# Mutating a nanobody against a Streptosporangiales SH3 domain-containing protein

Target, an SH3 domain-containing protein from Streptosporangiales: MAVEDTAQRAVRFDFRVPGVRIFARPDGGPTRQGLGYPGQGFEVDNFAAGAPYTCDWEHGRNVATGVVGWVPSCNTVA

Starting nanobody (the binder), numbered sequentially like the target: EVQLQESGGGLVQAGGSLRLSCAASGSSISNYRMGWYRQAPGKQREVVAVISSSGQAVYVDSVKGRFTISRDNAKNTVYLQMNSLKPEDTAVYYCNVPGGPRGIGGEWGKGTLVTVSS

Computed backbone of the complex, before any changes:
Amino acid sequence: MAVEDTAQRAVRFDFRVPGVRIFARPDGGPTRQGLGYPGQGFEVDNFAAGAPYTCDWEHGRNVATGVVGWVPSCNTVA
Amino acid sequence: EVQLQESGGGLVQAGGSLRLSCAASGSSISNYRMGWYRQAPGKQREVVAVISSSGQAVYVDSVKGRFTISRDNAKNTVYLQMNSLKPEDTAVYYCNVPGGPRGIGGEWGKGTLVTVSS
Repeated sequence: MAVEDTAQRAVRFDFRVPGVRIFARPDGGPTRQGLGYPGQGFEVDNFAAGAPYTCDWEHGRNVATGVVGWVPSCNTVA
Repeated sequence: EVQLQESGGGLVQAGGSLRLSCAASGSSISNYRMGWYRQAPGKQREVVAVISSSGQAVYVDSVKGRFTISRDNAKNTVYLQMNSLKPEDTAVYYCNVPGGPRGIGGEWGKGTLVTVSS
């Protein structure tokens, strides 16, 4: 018997380096939302492909602070 | 460097299903998150689903509940099961490693075309 349905809605990642900027938009515009630090957790619920950058974008919530926004995929770890 | 080969696309009627495969060679993908992407004519490539190295998955809203990403590390392969297909799912589908300055991702391949007719 397996129960796995809810795990597909959000995935817990973490910040790779100190001071990861969390943006309002998935294009690296002005920082408006806050920062993330390793150990705080980043609960990802959506993605966007990066157009001019090498990284994709992850939408989520800093678990420790509650700040919501977009983070480059290069700045998180699974 | 890793080489990725997409397959499994085709023509299917709305409501139908397809299973895409992404076979990796050259290096193991078992320690990396992997993604499926798609590009419709005249549109930018978008991420569809990402699976972590441990098998946890995240989907864009438009495919949640219909698509399932999975991996078989022993076969060095990632899959996308697409159910309840809609005409708006029509696109060329690609797999890759979600990129970064130090990622192992390679150039985009040719992809596999999925056409969903109404």

All structures and binding outcomes here were predicted from modeled complexes, not measured.

## Y59→F/P98→Y/I104→V

Binder Y59, in CDR2, rested against target Q8, while P98 and I104, in CDR3, had no steady partners. The mutations were predicted to render the binder far more potent, and this variant became the parent sequence, the best design so far. In a shifted pose, Y98 packed against target F47, E58 and S73 and hydrogen-bonded to E58, while F59 and V104 only grazed the surface. Tyrosine, offering both a ring and a hydroxyl, probably contributed most.

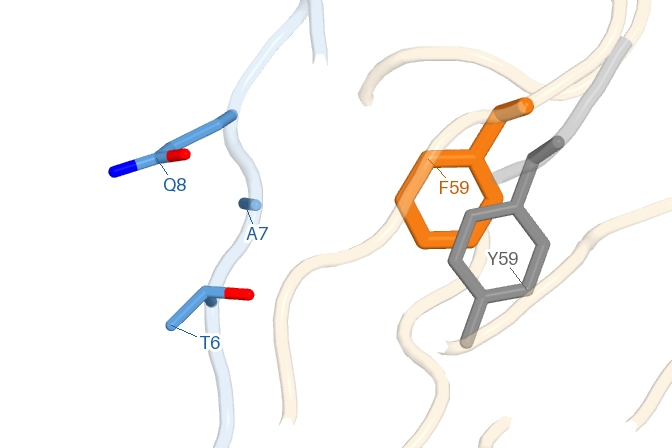
Y59→F near target T6, A7 and Q8, with the old side chain gray, the new one orange and target residues blue. Dashes in these pictures mark polar contacts in a single prediction; some don't hold up in repeat predictions, and the text doesn't count them.

## S52→G/Q56→R/V58→Q

In CDR2, S52 brushed target V11 and F13, Q56 lay against V11, and V58 nestled among V11, V44, D45 and F47. With these mutations, predicted affinity fell sharply. No reliable pose emerged, but polar glutamine plausibly suited valine's largely hydrophobic site poorly.

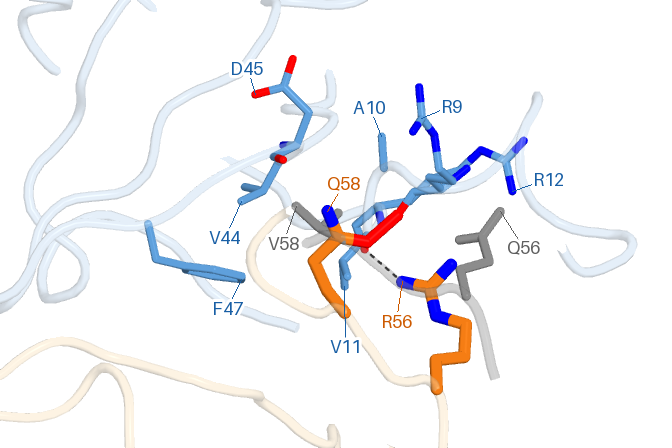
V58→Q and Q56→R near target V11, V44, D45 and F47.

## A57→L/G100→D

Binder A57 skimmed target Q8 and V11, and G100 skimmed S73 and C74. For modeled binding, the pair was harmful. Neither new side chain made more than a glancing contact. The pose moved, and although binder R45 gained a salt bridge to target D56, packing on target V77 and some on F47 was lost, perhaps outweighing it.

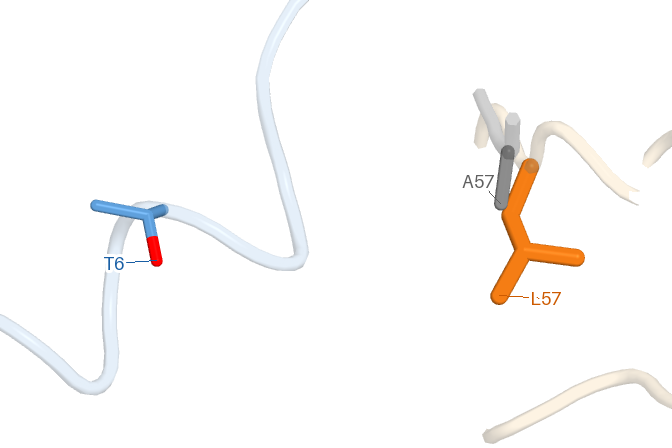
A57→L near target T6.

## R33→Q/G99→N

R33, in CDR1, packed on target F13, V77 and A78, formed a salt bridge with E58, and hydrogen-bonded to S73 and T76. Binder G99 grazed S73. Relative to the parent sequence, the mutations weakened the predicted association. In an altered pose, Q33 kept only the packing on F13 and A78, and N99 added little. Glutamine apparently lacked the reach and charge for arginine's polar network.

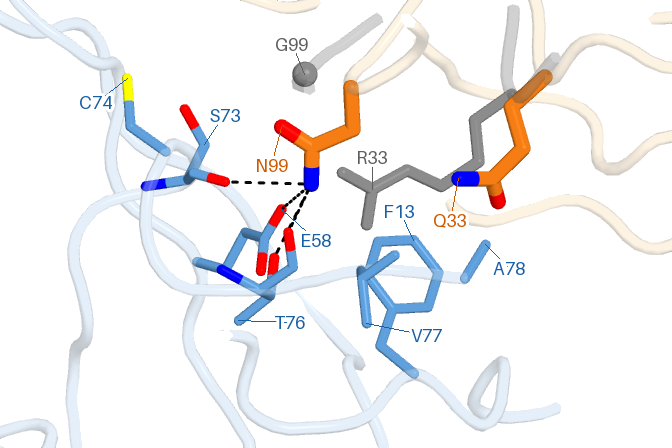
R33→Q and G99→N near target F13, E58, S73 and T76.

## F59→T/G99→R/R102→I

Binder F59 lightly touched target T6, Q8 and D45 through F47, G99 brushed S73, and R102 had no stable partner. The variant was predicted to bind worse and was dropped. T59 hydrogen-bonded to target Q8, but R99 and I102 found nothing to hold. The pose shifted and binder R33 left target V77, which may have cost more than the new bond returned.

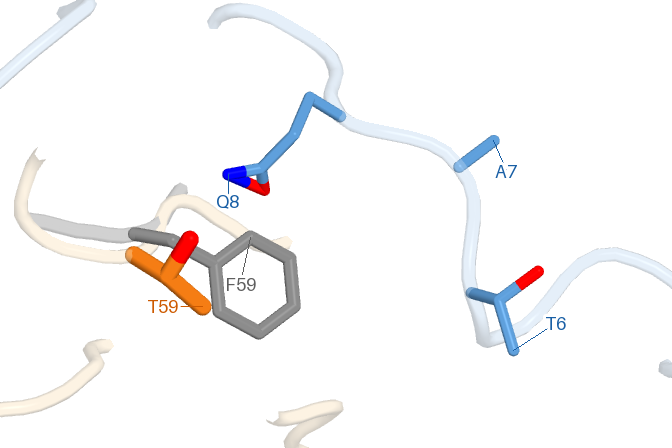
F59→T near target T6, A7 and Q8.

## F59→V/G100→D

Binder F59 and G100 both made only faint contacts, G100 with target S73 and C74. Predicted binding stayed about level, and the parent sequence was retained. The pose shifted, with V59 grazing target N46 and F47 and D100 unengaged. The ring at 59 thus seemed dispensable, and A57→L became the likelier cause of the earlier A57→L/G100→D loss.

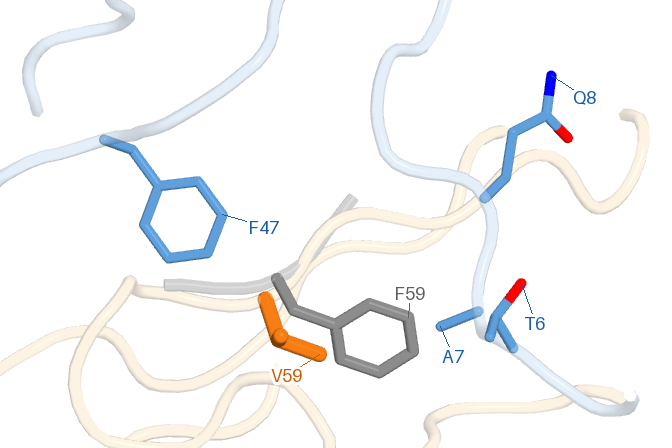
F59→V near target T6, Q8 and F47.

## V58→I/V104→S

Binder V58 sat against target V11, V44, D45 and F47, while V104 brushed T54 and D56. The mutations were predicted to leave the binder much less potent. The complex could not be modeled with confidence. One extra methylene may have crowded the site at 58, though losing the hydrophobic side chain at 104 could also have mattered.

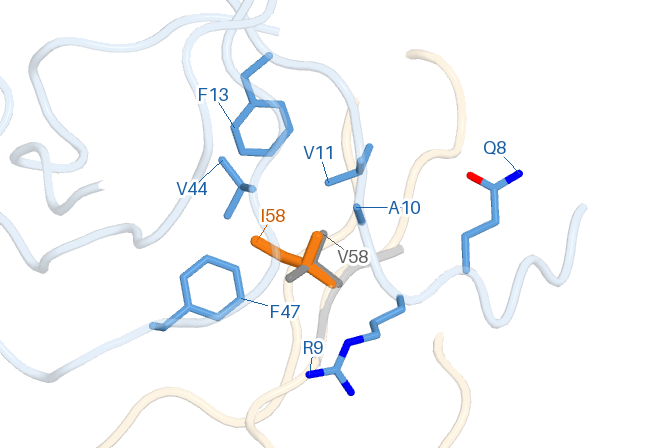
V58→I, laid onto the parent sequence's pose, near target V11, V44 and F47.

## A57→F/G100→E

Binder A57 had only marginal contact with target Q8 and V11, as did G100 with S73 and C74. With both mutations, expected affinity increased, giving a new parent sequence. F57 packed on target A7 and Q8, and E100 formed a salt bridge with target R16, which also lay near the like-charged binder R33. A flat ring and a longer acid seemingly reached partners that leucine and aspartate had missed, though their shares were not separated.

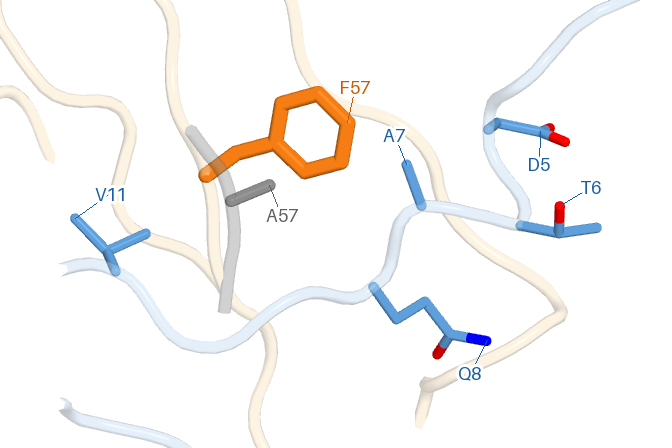
A57→F near target A7, Q8 and V11.

## R33→M/P101→Y

Binder R33 lay along target F13, V77 and A78 and hydrogen-bonded to T76, whereas P101 had no lasting contact. The pair was very harmful to computed binding. The pose changed, with M33 packing on target V11, F13 and A78 and Y101 just reaching R16. Methionine supplied hydrophobic contact but could not donate arginine's hydrogen bonds, a likely source of the loss.

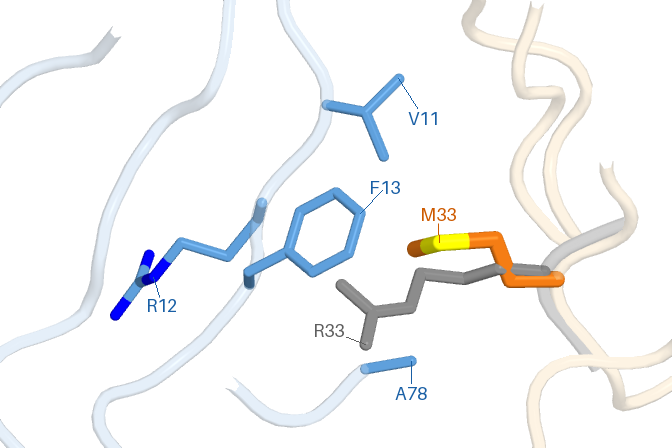
R33→M, with the old binder laid onto the new pose, near target V11, F13 and A78.

## V50→F/F59→Y

In CDR2, V50 packed against target F47, and F59 against Q8. Compared with the parent sequence, the predicted association weakened greatly, and no dependable pose was found. Since the starting design had accommodated Y59, the likelier problem was a bulky ring at 50 crowding target F47.

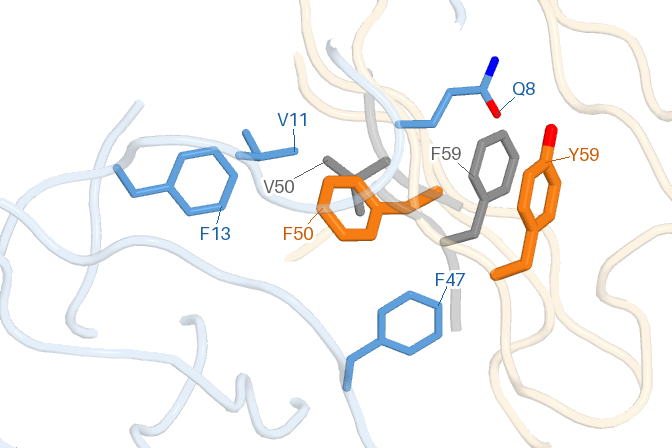
V50→F and F59→Y near target Q8, V11, F13 and F47.

## F57→A/F59→Y/Y98→P

These mutations restored three starting residues. Binder F57 had rested on target A7 and Q8, F59 on Q8, and Y98 on F47, E58 and S73. The variant was discarded, with far poorer predicted binding. All three replacements made only light contacts, and the hydrogen bond to target E58 vanished, supporting the value of the rings at 57 and 98 without isolating either.

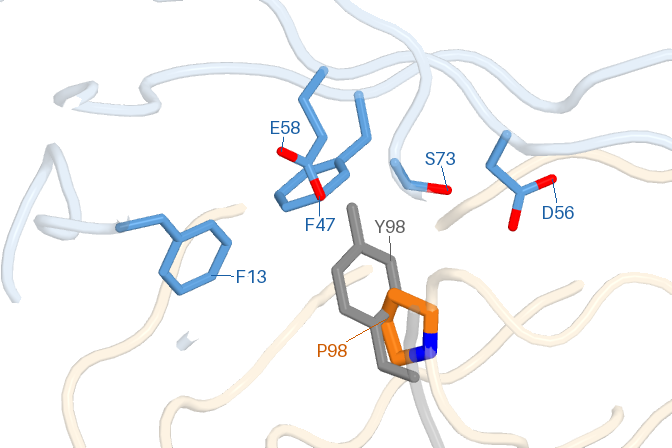
Y98→P near target F47, D56, E58 and S73.

## V58→G/Y98→L

Binder V58, against target V11, D45 and F47, and Y98, against F47, E58 and S73, shared one aromatic partner. The modeled effect on binding was steeply downward. No credible pose remained, perhaps because removing a side chain and a ring together stripped away too much packing around target F47.

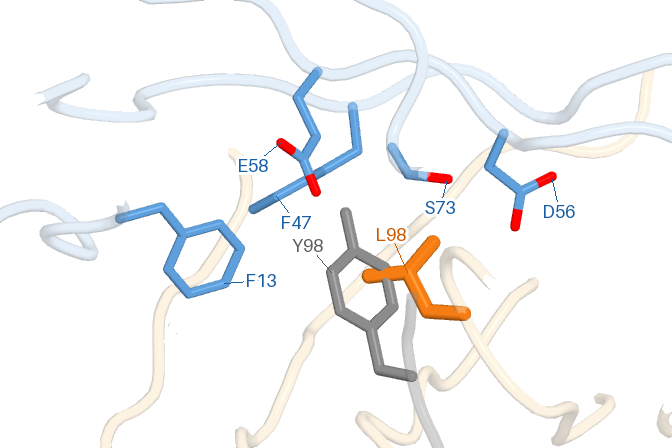
Y98→L near target F47, E58 and S73.

## V58→P/Y98→F

Binder V58 covered target V11, D45 and F47, and Y98 hydrogen-bonded to target E58. The mutations were predicted to make the binder less potent. P58 kept V11 and F47 but lost D45, while F98 still packed well but had no hydroxyl for E58. Preserved hydrophobic contact may explain why this cost less than V58→G/Y98→L.

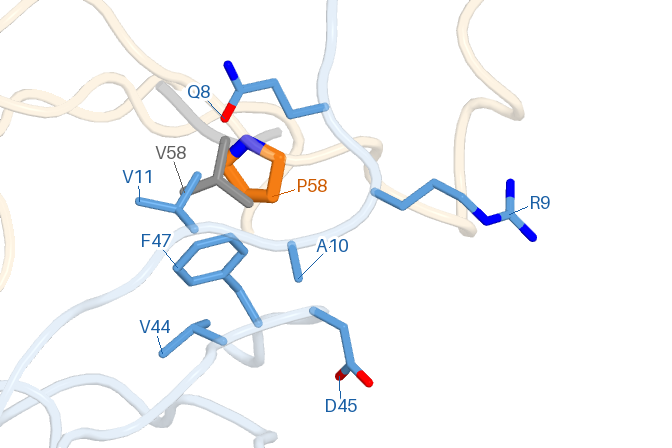
V58→P near target V11, D45 and F47.

## V50→T/Y98→D/R102→K

Binder V50 and Y98 both leaned on target F47, with Y98 also bonding to E58, while R102 was unengaged. Predicted affinity dropped heavily, and the binder had no convincing placement. Aspartate would have brought negative charge near target E58, and threonine a polar group near F47, both plausibly unfavorable.

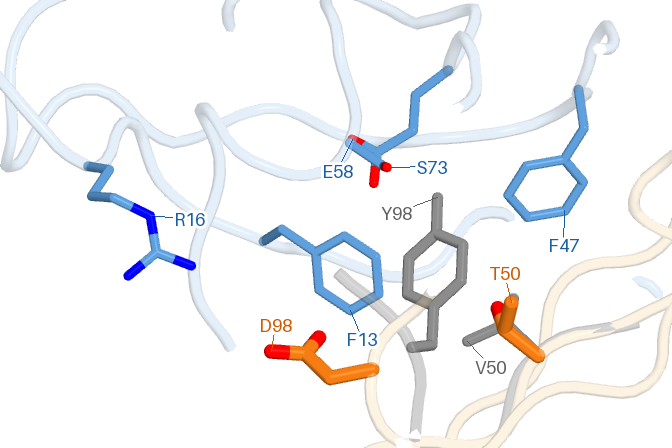
Y98→D and V50→T, laid onto the parent sequence's pose, near target F47, E58 and S73.

## Y32→G/S52→T

Y32, in CDR1, had no steady target contact, and binder S52 grazed target V11. For predicted binding, the pair was beneficial, and it entered the parent sequence. G32 remained unengaged, and T52 brushed target V11 and F13. Binder R33 was no longer close to target R16, possibly easing repulsion, but the contacts did not clearly explain the gain.

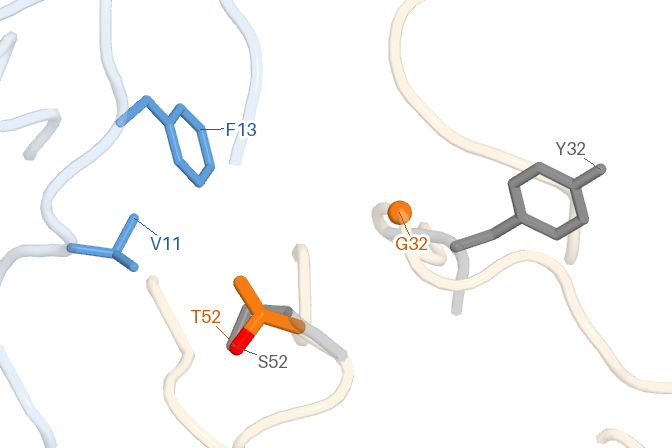
S52→T and Y32→G near target V11 and F13.

## N31→S/G103→S

Binder N31 held no target residue, and G103 skimmed target Y53. The mutations strengthened the modeled association and were carried forward. Neither serine made a steady contact, so any benefit was presumably indirect. Binder K64 gained a hydrogen bond to the backbone of target R9, and the G99 backbone bonded to target R16, although binder R33 again lay near R16.

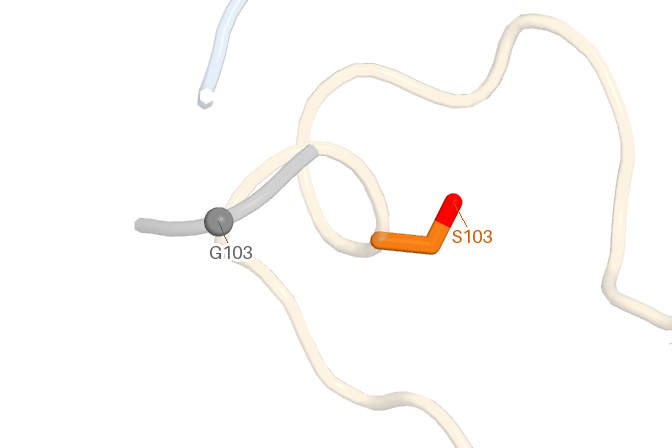
G103→S, with the old binder laid onto the new pose and no target residue close enough to draw.

## G99→N/G105→S

Binder G99 hydrogen-bonded through its backbone to target R16, and G105 brushed target Y53. The variant was expected to bind worse and was set aside. N99 packed on target S73 and S105 found no partner, while both bonds to R16, from positions 99 and 100, disappeared. Glycine may have allowed the loop shape needed to reach that arginine.

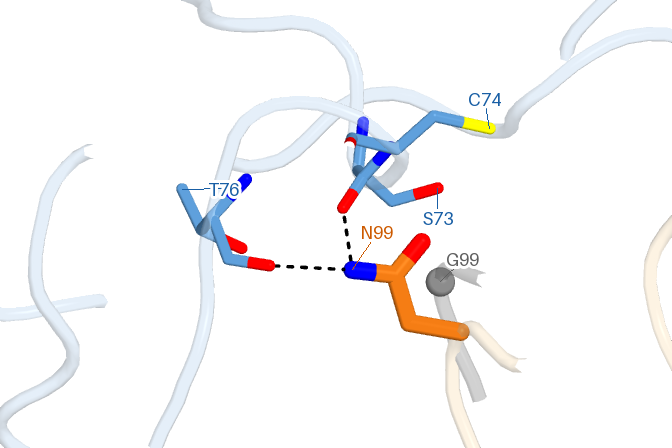
G99→N near target S73, C74 and T76.

## R33→K/G105→S

Binder R33 packed on target F13, V77 and A78 and hydrogen-bonded to S73 and T76, while G105 grazed Y53. Computed binding went down sharply. K33 retained only F13 and A78, and S105 was unengaged. G105→S had also appeared in the milder preceding loss, suggesting that lysine's charge could not substitute for arginine's multiple hydrogen-bond donors.

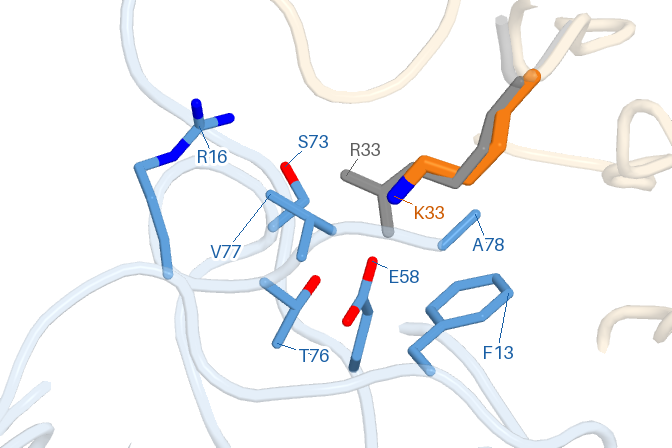
R33→K near target F13, S73, T76 and A78.

## Y98→V/G105→L

Binder Y98 lay against target F47 and S73 and bonded to E58, while G105 lightly touched Y53. The mutations were predicted to render the binder far less potent. V98 merely grazed S73, L105 held nothing, and framework contacts with target N46 and R9 were lost. Valine was probably too short to fill tyrosine's place.

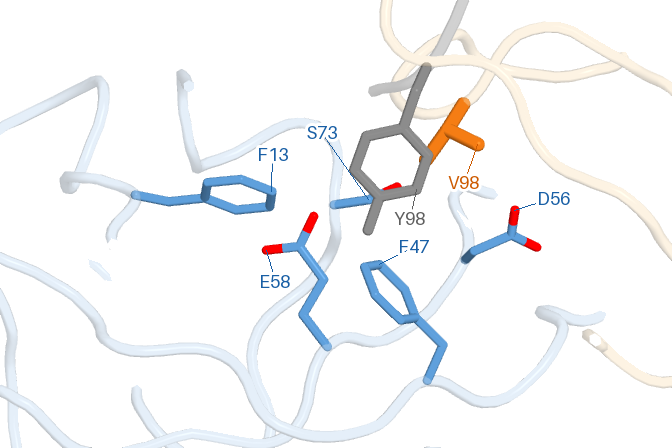
Y98→V near target F47, E58 and S73.

## What the predictions favored

The best design came from the N31→S/G103→S step and also carried Y32→G, S52→T, A57→F, Y59→F, P98→Y, G100→E and I104→V. It had a confidently modeled interface and was predicted to bind far better than the start.

Final sequence: EVQLQESGGGLVQAGGSLRLSCAASGSSISSGRMGWYRQAPGKQREVVAVITSSGQFVFVDSVKGRFTISRDNAKNTVYLQMNSLKPEDTAVYYCNVYGEPRSVGGEWGKGTLVTVSS

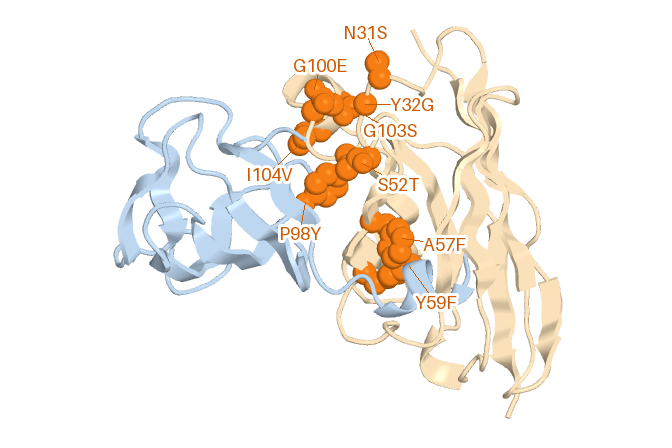
The final complex, with the target pale blue, the binder pale orange and side chains that differ from the start as orange spheres.

The predictions favored surrounding target F47 with compact hydrophobic side chains, namely binder V47, V50, V58 and V60, together with Y98, whose hydroxyl could also reach target E58. They favored arginine at binder position 33, packing on target F13, V77 and A78 while hydrogen-bonding to S73 and T76. Further support came from binder F57 on target Q8, G99 and E100 at target R16, and framework D61 and K64 at target N46, R9 and D45.

Changes to avoid included resizing or adding polarity to binder V50 or V58, removing the ring or hydroxyl of Y98, and replacing R33 or G99, even conservatively. Every variant with such a change had weaker predicted binding, although each carried other mutations too, so these preferences remained inferences.